The binder, a nanobody, covers a mostly helical surface on a bacteriocin immunity protein from Lactobacillaceae. One helix runs through the middle of the site, presenting a mix of charged, polar and aliphatic side chains, and neighbouring helical segments and a loop form the rim. All structures and changes in binding described here are computational predictions, with no measurement to confirm them.

Target sequence: MSTDKDLTVRANAKQYIDDLYNQLIVRKDQSSELRDITDVLLQSYKKMDDVKNPEALVNRLVNYIRSQALKAKIHFPSDQENLVIELETIGQRAGLNGVYMADYSDKSQFYSLLEKIPKR

Starting nanobody sequence: QVQLVESGGGMVQPGGSLRLSCAASGFTSNNGLASWVRRAPGKGPEWVSDIGYTGRLIWYADSVKGRFTISRDNAKNTLYLQMNSLKPEDTALYYCARAESVGGGMETHWGQGTQVTVSS

Co-folded model of the target and the binder:
């Protein structure tokens, strides 16, 4: 298990992201903020195996989700909220070691300079 | 006001057991990552274990894996560390820590610690 610790973190994050994404894309209340959340979930999933610090990526992801949900008054039923909480747990390990983000609401933080950012 | 209060420390012979408790109060969000960290005499802080809100995700330092068990009781807002097969190297001041999401970031709160001394 110790040789697989990073793989386990990335695998858990990807599973929670995939589950949350699939639940959100079928909601009937598709606001621009909800679609921004699903874009960022997909982008985080794609990058999860390549980023140096998966906990930091997940921390940024959760802060973005919470920021957009507050802005659009999006309610997460318990299954969706539990998935966000599990992701939050992973991301908080980065913060417990002193990592912070300056702008949690900026979608562009999830894209490289060469990637197209979907407009919503 | 946020408070974390550790208890359960004491003196024990090598091979013995102790159970640490950490009672939390005053948090605006109760779903944060909870942790045990220890500081041995003359050493810097050493991370021991983390547990997520649901208890699904748990991590241990290699030095304690198999001997220590972290748990939490969310109804009592209490974190536990069951320490078995104690060694003199486990002698330290043990702190609990709790993450809390605030504004645009995350804060970590610390208790004052409880002393564990393992010696014959």
């Amino acid at each position: 298990m110790s040789t697989d610790k990073d793989l386990t973190v990335r695998a858990n994050a990807k599973q929670y992201i995939d589950d949350l994404y699939n639940q959100l894309i079928v909601r009937k209340d598709q606001s621009s903020e909800l679609r921004d959340i699903t874009d960022v979930l997909l982008q985080s999933y794609k990058k999860m195996d390549d980023v140096k610090n998966p906990e930091a990526l997940v921390n940024r992801l959760v802060n973005y989700i919470r920021s957009q949900a507050l802005k659009a008054k999006i309610h997460f039923p318990s299954d969706q909220e539990n998935l966000v909480i599990e992701l939050e747990t992973i991301g908080q390990r980065a913060g417990l070691n002193g990592v912070y983000m300056a702008d949690y609401s900026d979608k562009s933080q999830f894209y490289s300079l060469l990637e197209k950012i979907p407009k919503r | 006001q946020v408070q974390l209060v550790e208890s359960g420390g004491g003196m024990v012979q090598p091979g013995g057991s102790l159970r640490l408790s950490c009672a939390a109060s005053g948090f605006t969000s109760n779903n944060g990552l909870a942790s045990w960290v220890r500081r041995a005499p003359g050493k810097g802080p050493e991370w021991v274990s983390d547990i997520g809100y649901t208890g699904r995700l748990i991590w241990y330092a290699d030095s304690v894996k198999g001997r220590f068990t972290i748990s939490r009781d969310n109804a009592k807002n209490t974190l536990y560390l069951q320490m078995n097969s104690l060694k003199p190297e486990d002698t330290a001041l043990y702190y609990c820590a709790r993450a809390e999401s605030v504004g645009g970031g995350m804060e970590t709160h610390w208790g004052q610690g409880t002393q564990v001394t393992v010696s014959s």

Residues are numbered sequentially along each chain, not by an antibody scheme. In the starting model, the binder's CDR2 lies against target Glu86, Thr89 and Arg93, while CDR1 and CDR3 meet around target Gln92. Each round makes one mutation in the reference, the best design up to that point, which is initially the starting nanobody.

Round 1 puts isoleucine in place of Leu33 in the binder's CDR1, and predicted affinity decreases. The leucine rests against target Gln92 and Arg93 and forms a backbone hydrogen bond to Gln92, whereas the variant cannot be placed reliably on the target. The two side chains are the same size, so branching next to the backbone may be what fits poorly.

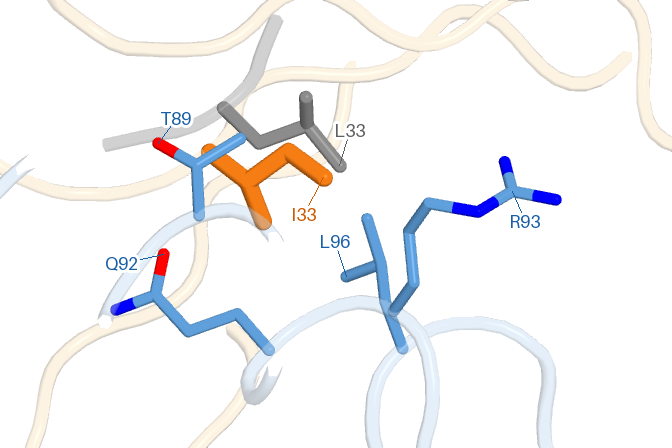
Isoleucine (orange) in place of binder Leu33 (gray), with target Thr89, Gln92, Arg93 and Leu96 in blue. Here and below, any dashes link polar atoms that lie close in one sampled model; the text follows the consensus of the predictions, so the two can differ.

With asparagine in place of Thr54 in CDR2, the round 2 variant is predicted to bind worse. The threonine lies against target Glu86 and hydrogen-bonds to it. Asparagine can also donate a hydrogen bond, but the variant's binding position is uncertain, which suggests that the reach and orientation of the donor matter.

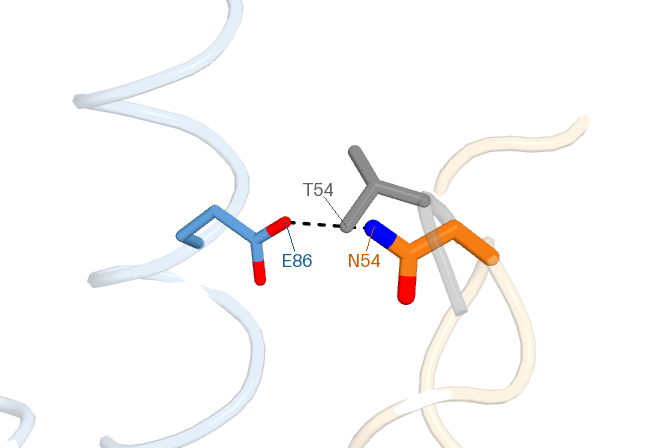
Asparagine in place of binder Thr54, with target Glu86.

Round 3 tests tyrosine in place of Gly52 in CDR2 and yields a poorer predicted binder. The glycine only grazes target Thr89, and no dependable arrangement of the complex emerges with tyrosine. There is probably too little room for an aromatic ring so close to the central helix.

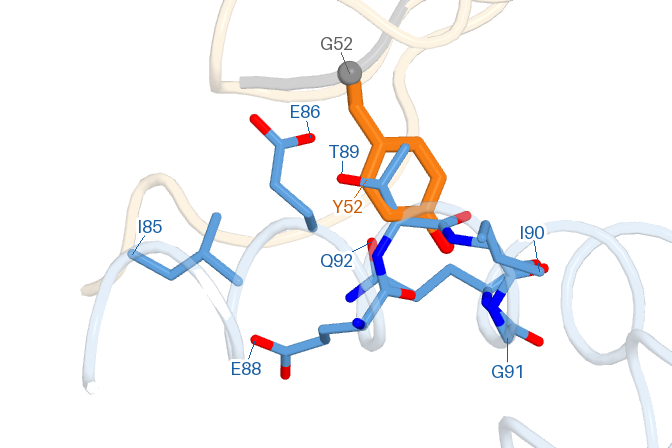
Tyrosine in place of binder Gly52, overlaid on the reference pose, with target residues including Glu86, Thr89 and Gln92.

Glutamine in place of Gly105 in CDR3, in round 4, is inferior by the score. The glycine makes only marginal contact with target Tyr104, and the variant has no well-defined position on the target. So slight a contact does not explain the loss.

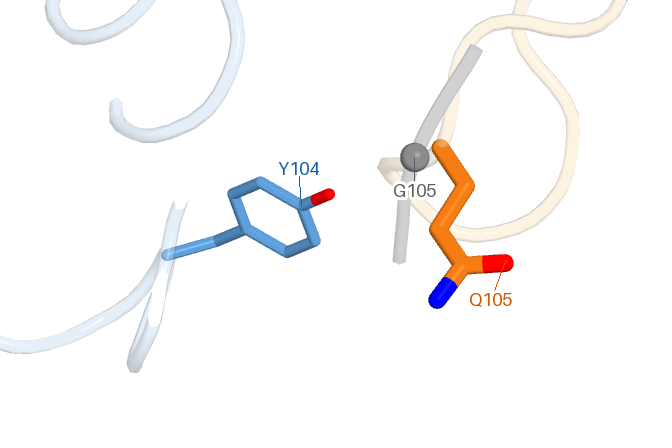
Glutamine in place of binder Gly105, with target Tyr104.

In round 5, glutamate in place of Thr108 in CDR3 leaves predicted affinity about the same, and the mutation is not kept. Neither residue holds a consistent contact with the target. Elsewhere, the salt bridge between binder Asp62 and target Lys5 disappears without evident cost, so that pair may contribute little.

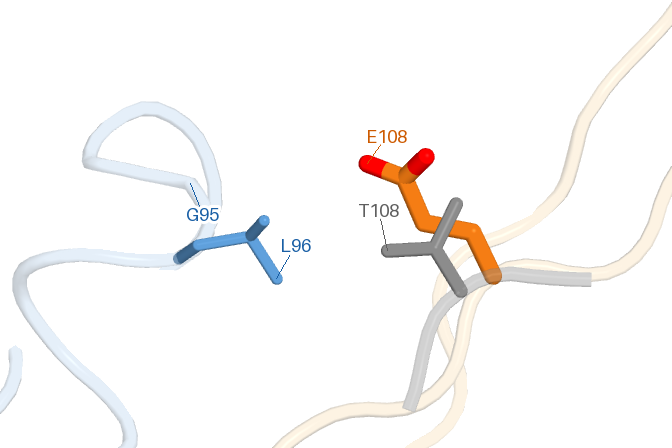
Glutamate in place of binder Thr108, with target Gly95 and Leu96.

Round 6 introduces arginine in place of Gly32 in CDR1, and the variant is predicted to bind worse. The glycine brushes target Gln92, while the arginine variant cannot be positioned with confidence. A long, charged side chain may crowd this spot or disturb the adjacent binder Leu33.

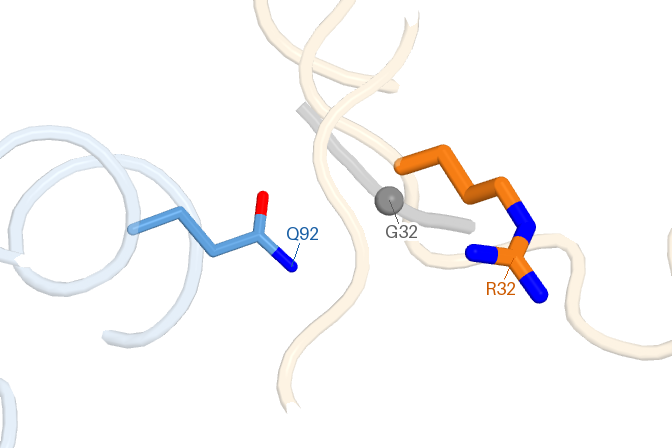
Arginine in place of binder Gly32, with target Gln92.

With valine in place of Ala99 in CDR3, predicted affinity increases in round 7, and this variant becomes the reference. Alanine contacts target Gln92, and valine keeps that contact while also reaching target Leu96. The added hydrophobic packing is a plausible source of the gain, which comes despite the loss of the salt bridge from binder Asp62 to target Lys5.

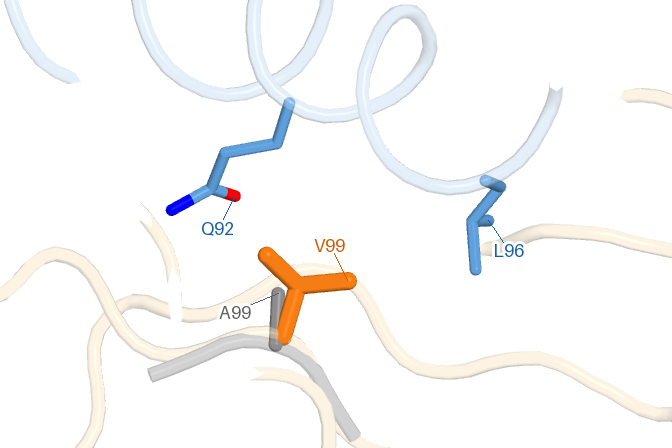
Valine in place of binder Ala99, with the previous binder overlaid on the new pose beside target Gln92 and Leu96.

Round 8 places isoleucine in place of binder Thr108 and is about level by the score, so threonine stays. In the current reference the threonine just reaches target Leu96, and isoleucine packs more fully against it. Extra nonpolar contact with that leucine therefore does not seem to be sufficient in itself.

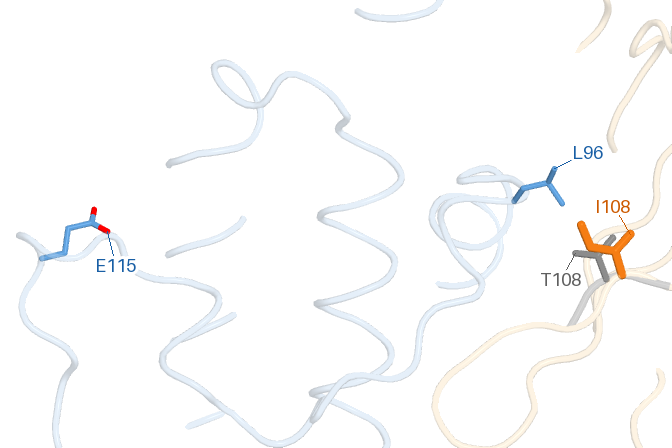
Isoleucine in place of binder Thr108, with target Leu96 and Glu115.

Methionine in place of binder Thr54 gives a poorer predicted binder in round 9. The longer side chain lies along target Asn82, Ile85 and Glu86, but the hydrogen bond to Glu86 is gone and the binder shifts on the target. Together with the asparagine result, this points to a preference for a compact hydroxyl-bearing residue beside the carboxylate.

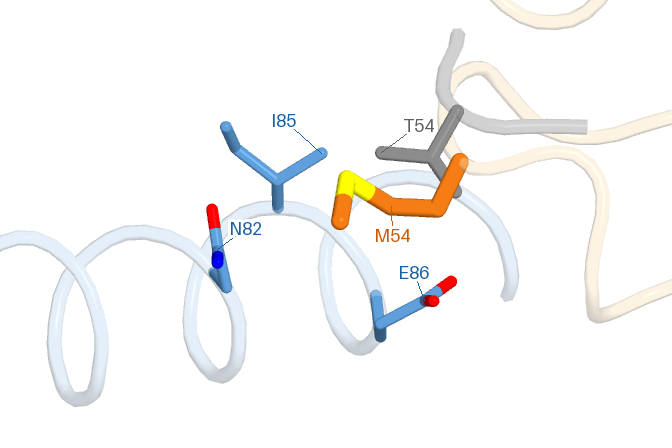
Methionine in place of binder Thr54, with target Asn82, Ile85 and Glu86.

The round 10 variant, with leucine in place of binder Val99, is predicted to bind far worse. Both residues contact target Gln92 and Leu96, so the contacts alone do not account for the drop. One possibility is that valine fills a confined space that the longer leucine can occupy only with strain.

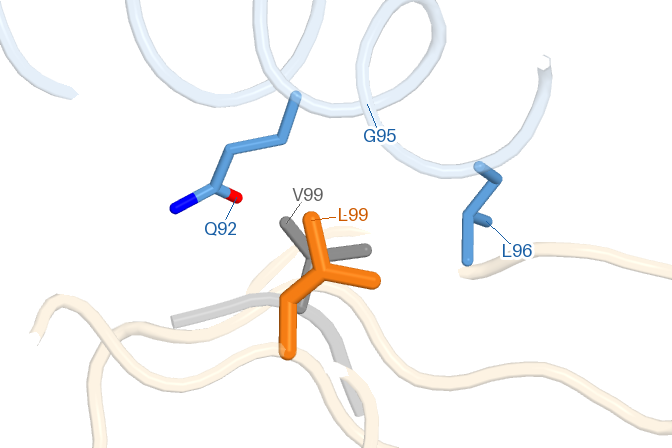
Leucine in place of binder Val99, with target Gln92, Gly95 and Leu96.

Round 11 tests asparagine in place of Gly104 in CDR3, with little change in predicted affinity and no change of reference. A glancing contact with target Asn63 gives way to an equally light one with target Ala102. The new amide appears to find no firm partner.

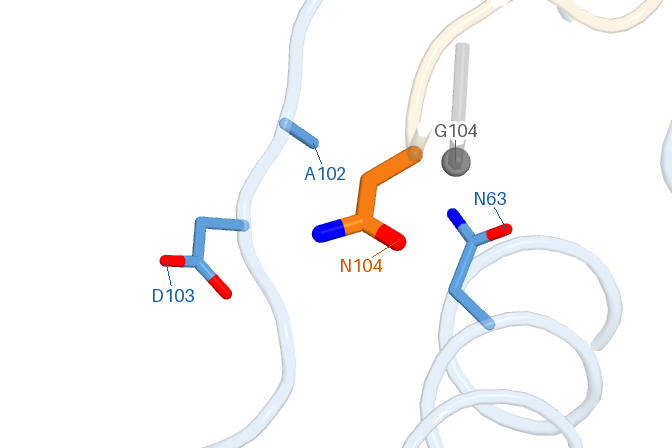
Asparagine in place of binder Gly104, with target Asn63, Ala102 and Asp103.

Isoleucine in place of Arg56 in CDR2 is superior by the score in round 12 and is carried forward alongside binder Val99. Both side chains rest against target Glu86. The arginine forms a salt bridge with that glutamate in the starting model, but only packs against it in the reference used here. Isoleucine may supply similar packing with less flexibility to lose and no charge to desolvate.

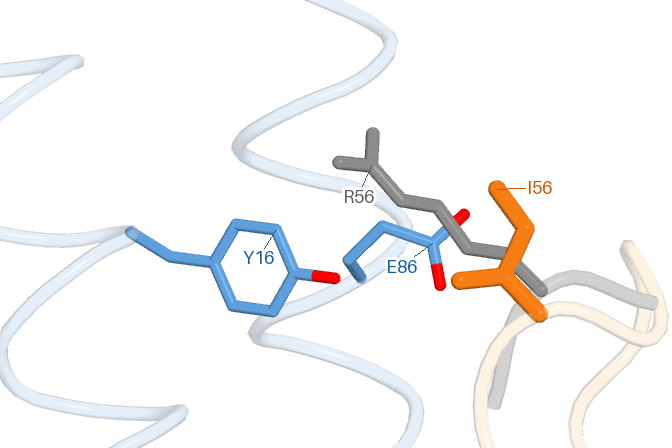
Isoleucine in place of binder Arg56, with target Tyr16 and Glu86.

In round 13, with isoleucine in place of Leu57 in CDR2, predicted affinity decreases sharply. The leucine nestles among target Tyr16, Glu86, Thr89 and Ile90, and the variant yields no trustworthy model of the complex. As at binder position 33, the shape of leucine seems to matter beyond its hydrophobicity.

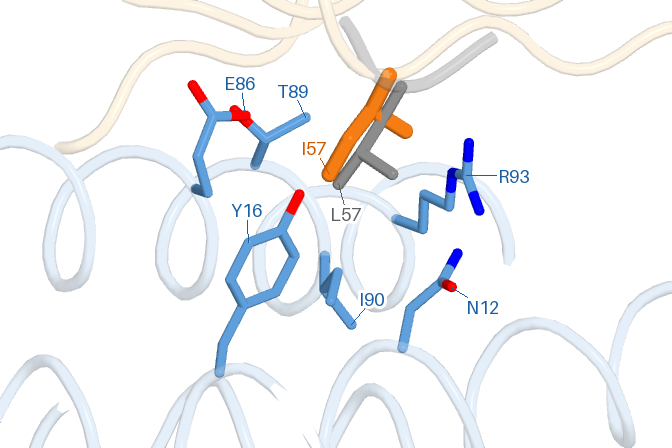
Isoleucine in place of binder Leu57, with target residues including Tyr16, Glu86, Thr89 and Ile90.

Round 14 puts leucine in place of binder Val99, now in the presence of Ile56, and the result is a poorer predicted binder. Contacts with target Gln92 and Leu96 persist. However, binder Leu57 loses contact with target Glu86, and binder Met106 loses both its packing against target Asn59 and its backbone hydrogen bond with target Tyr100. These changes suggest that extra bulk at position 99 unsettles other parts of the interface.

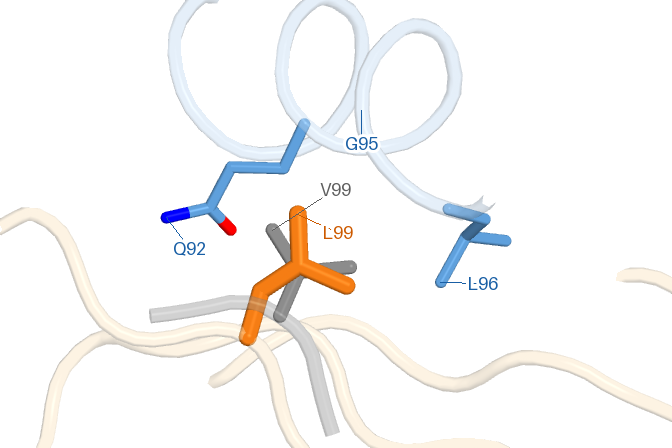
Leucine in place of Val99 in the Ile56 binder, with target Gln92, Gly95 and Leu96.

With leucine in place of Met106 in CDR3, the round 15 variant is predicted to bind better and becomes the reference. Leucine retains methionine's contacts with target Asn59, Gln92, Ala94, Gly95 and Tyr100, including the main-chain hydrogen bond with Tyr100. Binder Val99 also gains a contact with target Gly95. The shorter, less flexible side chain may let CDR3 settle more snugly against the helix.

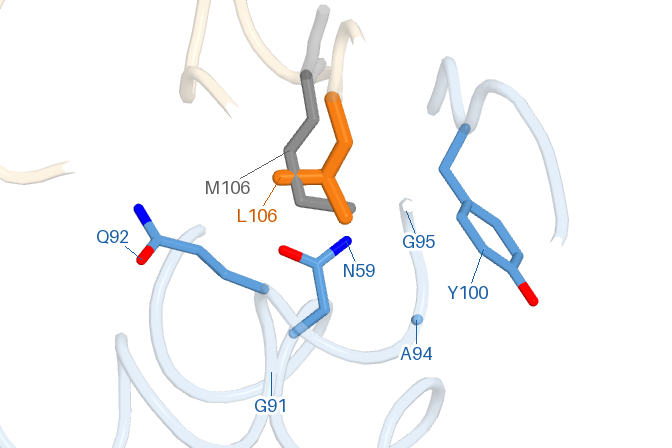
Leucine in place of binder Met106, with target residues including Asn59, Gln92, Ala94, Gly95 and Tyr100.

Round 16 introduces aspartate in place of binder Gly105, which is about even by the score and is not adopted. Glycine lightly touches target Tyr100, Met101 and Tyr104, and aspartate only Met101. Binder Val99 loses its contact with target Gly95, and binder Ser101 its hydrogen bonds to target Glu88 and Gln92. The contacts do not show why these losses are tolerated, or why aspartate fares differently from glutamine, which was tested in an earlier reference.

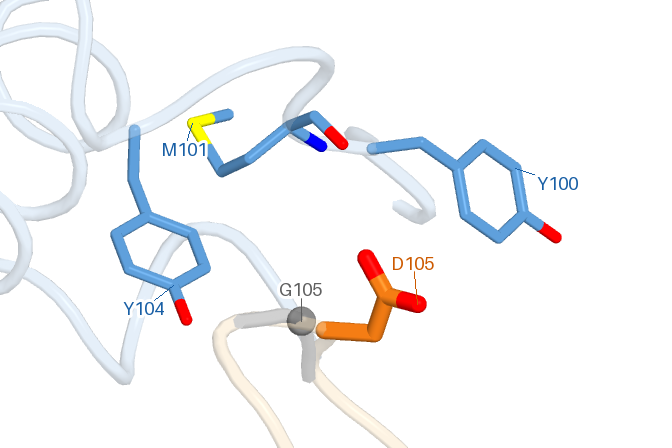
Aspartate in place of binder Gly105, with target Tyr100, Met101 and Tyr104.

The best design overall is the round 15 variant, which carries isoleucine in place of Arg56, valine in place of Ala99 and leucine in place of Met106. It is predicted to bind far better than the starting nanobody, and its interface is modelled with confidence.

Final nanobody sequence: QVQLVESGGGMVQPGGSLRLSCAASGFTSNNGLASWVRRAPGKGPEWVSDIGYTGILIWYADSVKGRFTISRDNAKNTLYLQMNSLKPEDTALYYCARVESVGGGLETHWGQGTQVTVSS

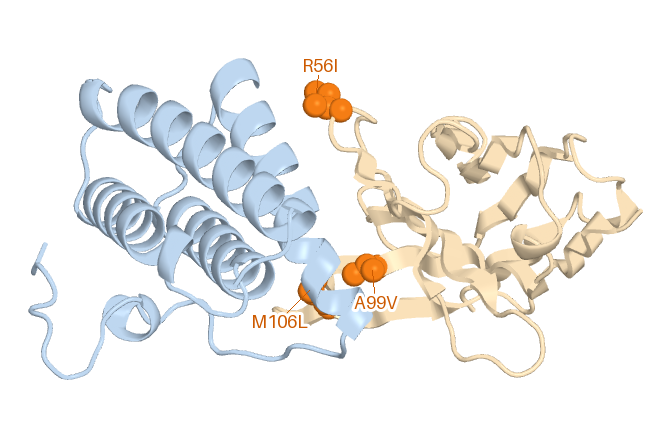
The whole final complex, with the target in pale blue, the binder in pale orange and binder Ile56, Val99 and Leu106 as orange spheres.

The predictions favor a binder that lines the target's central helix with aliphatic side chains of particular shapes. In CDR3, valine at binder position 99 suits target Gln92, Gly95 and Leu96 better than alanine or leucine, and leucine at 106 is preferred to methionine between target Asn59, Ala94 and Tyr100. In CDR2, isoleucine at 56 is preferred to arginine, even beside the acidic target Glu86. Leucine is favored at binder position 57, against target Tyr16 and Ile90, and at 33, against target Gln92 and Arg93.

Polar contacts accompany this packing, and the models favor keeping binder Thr54 as the hydrogen-bond partner of target Glu86. Binder Asp50 forms a salt bridge with target Arg93 and binder Trp59 lies over target Thr89, Ile90 and Arg93, although neither is tested by mutation. The substitutions tried at binder positions 104 and 108, like aspartate at 105, offer no predicted gain. The binder changes that the predictions disfavor are isoleucine at 33 or 57, leucine at 99, asparagine or methionine at 54, glutamine at 105, and bulky replacements for the glycines at 32 and 52.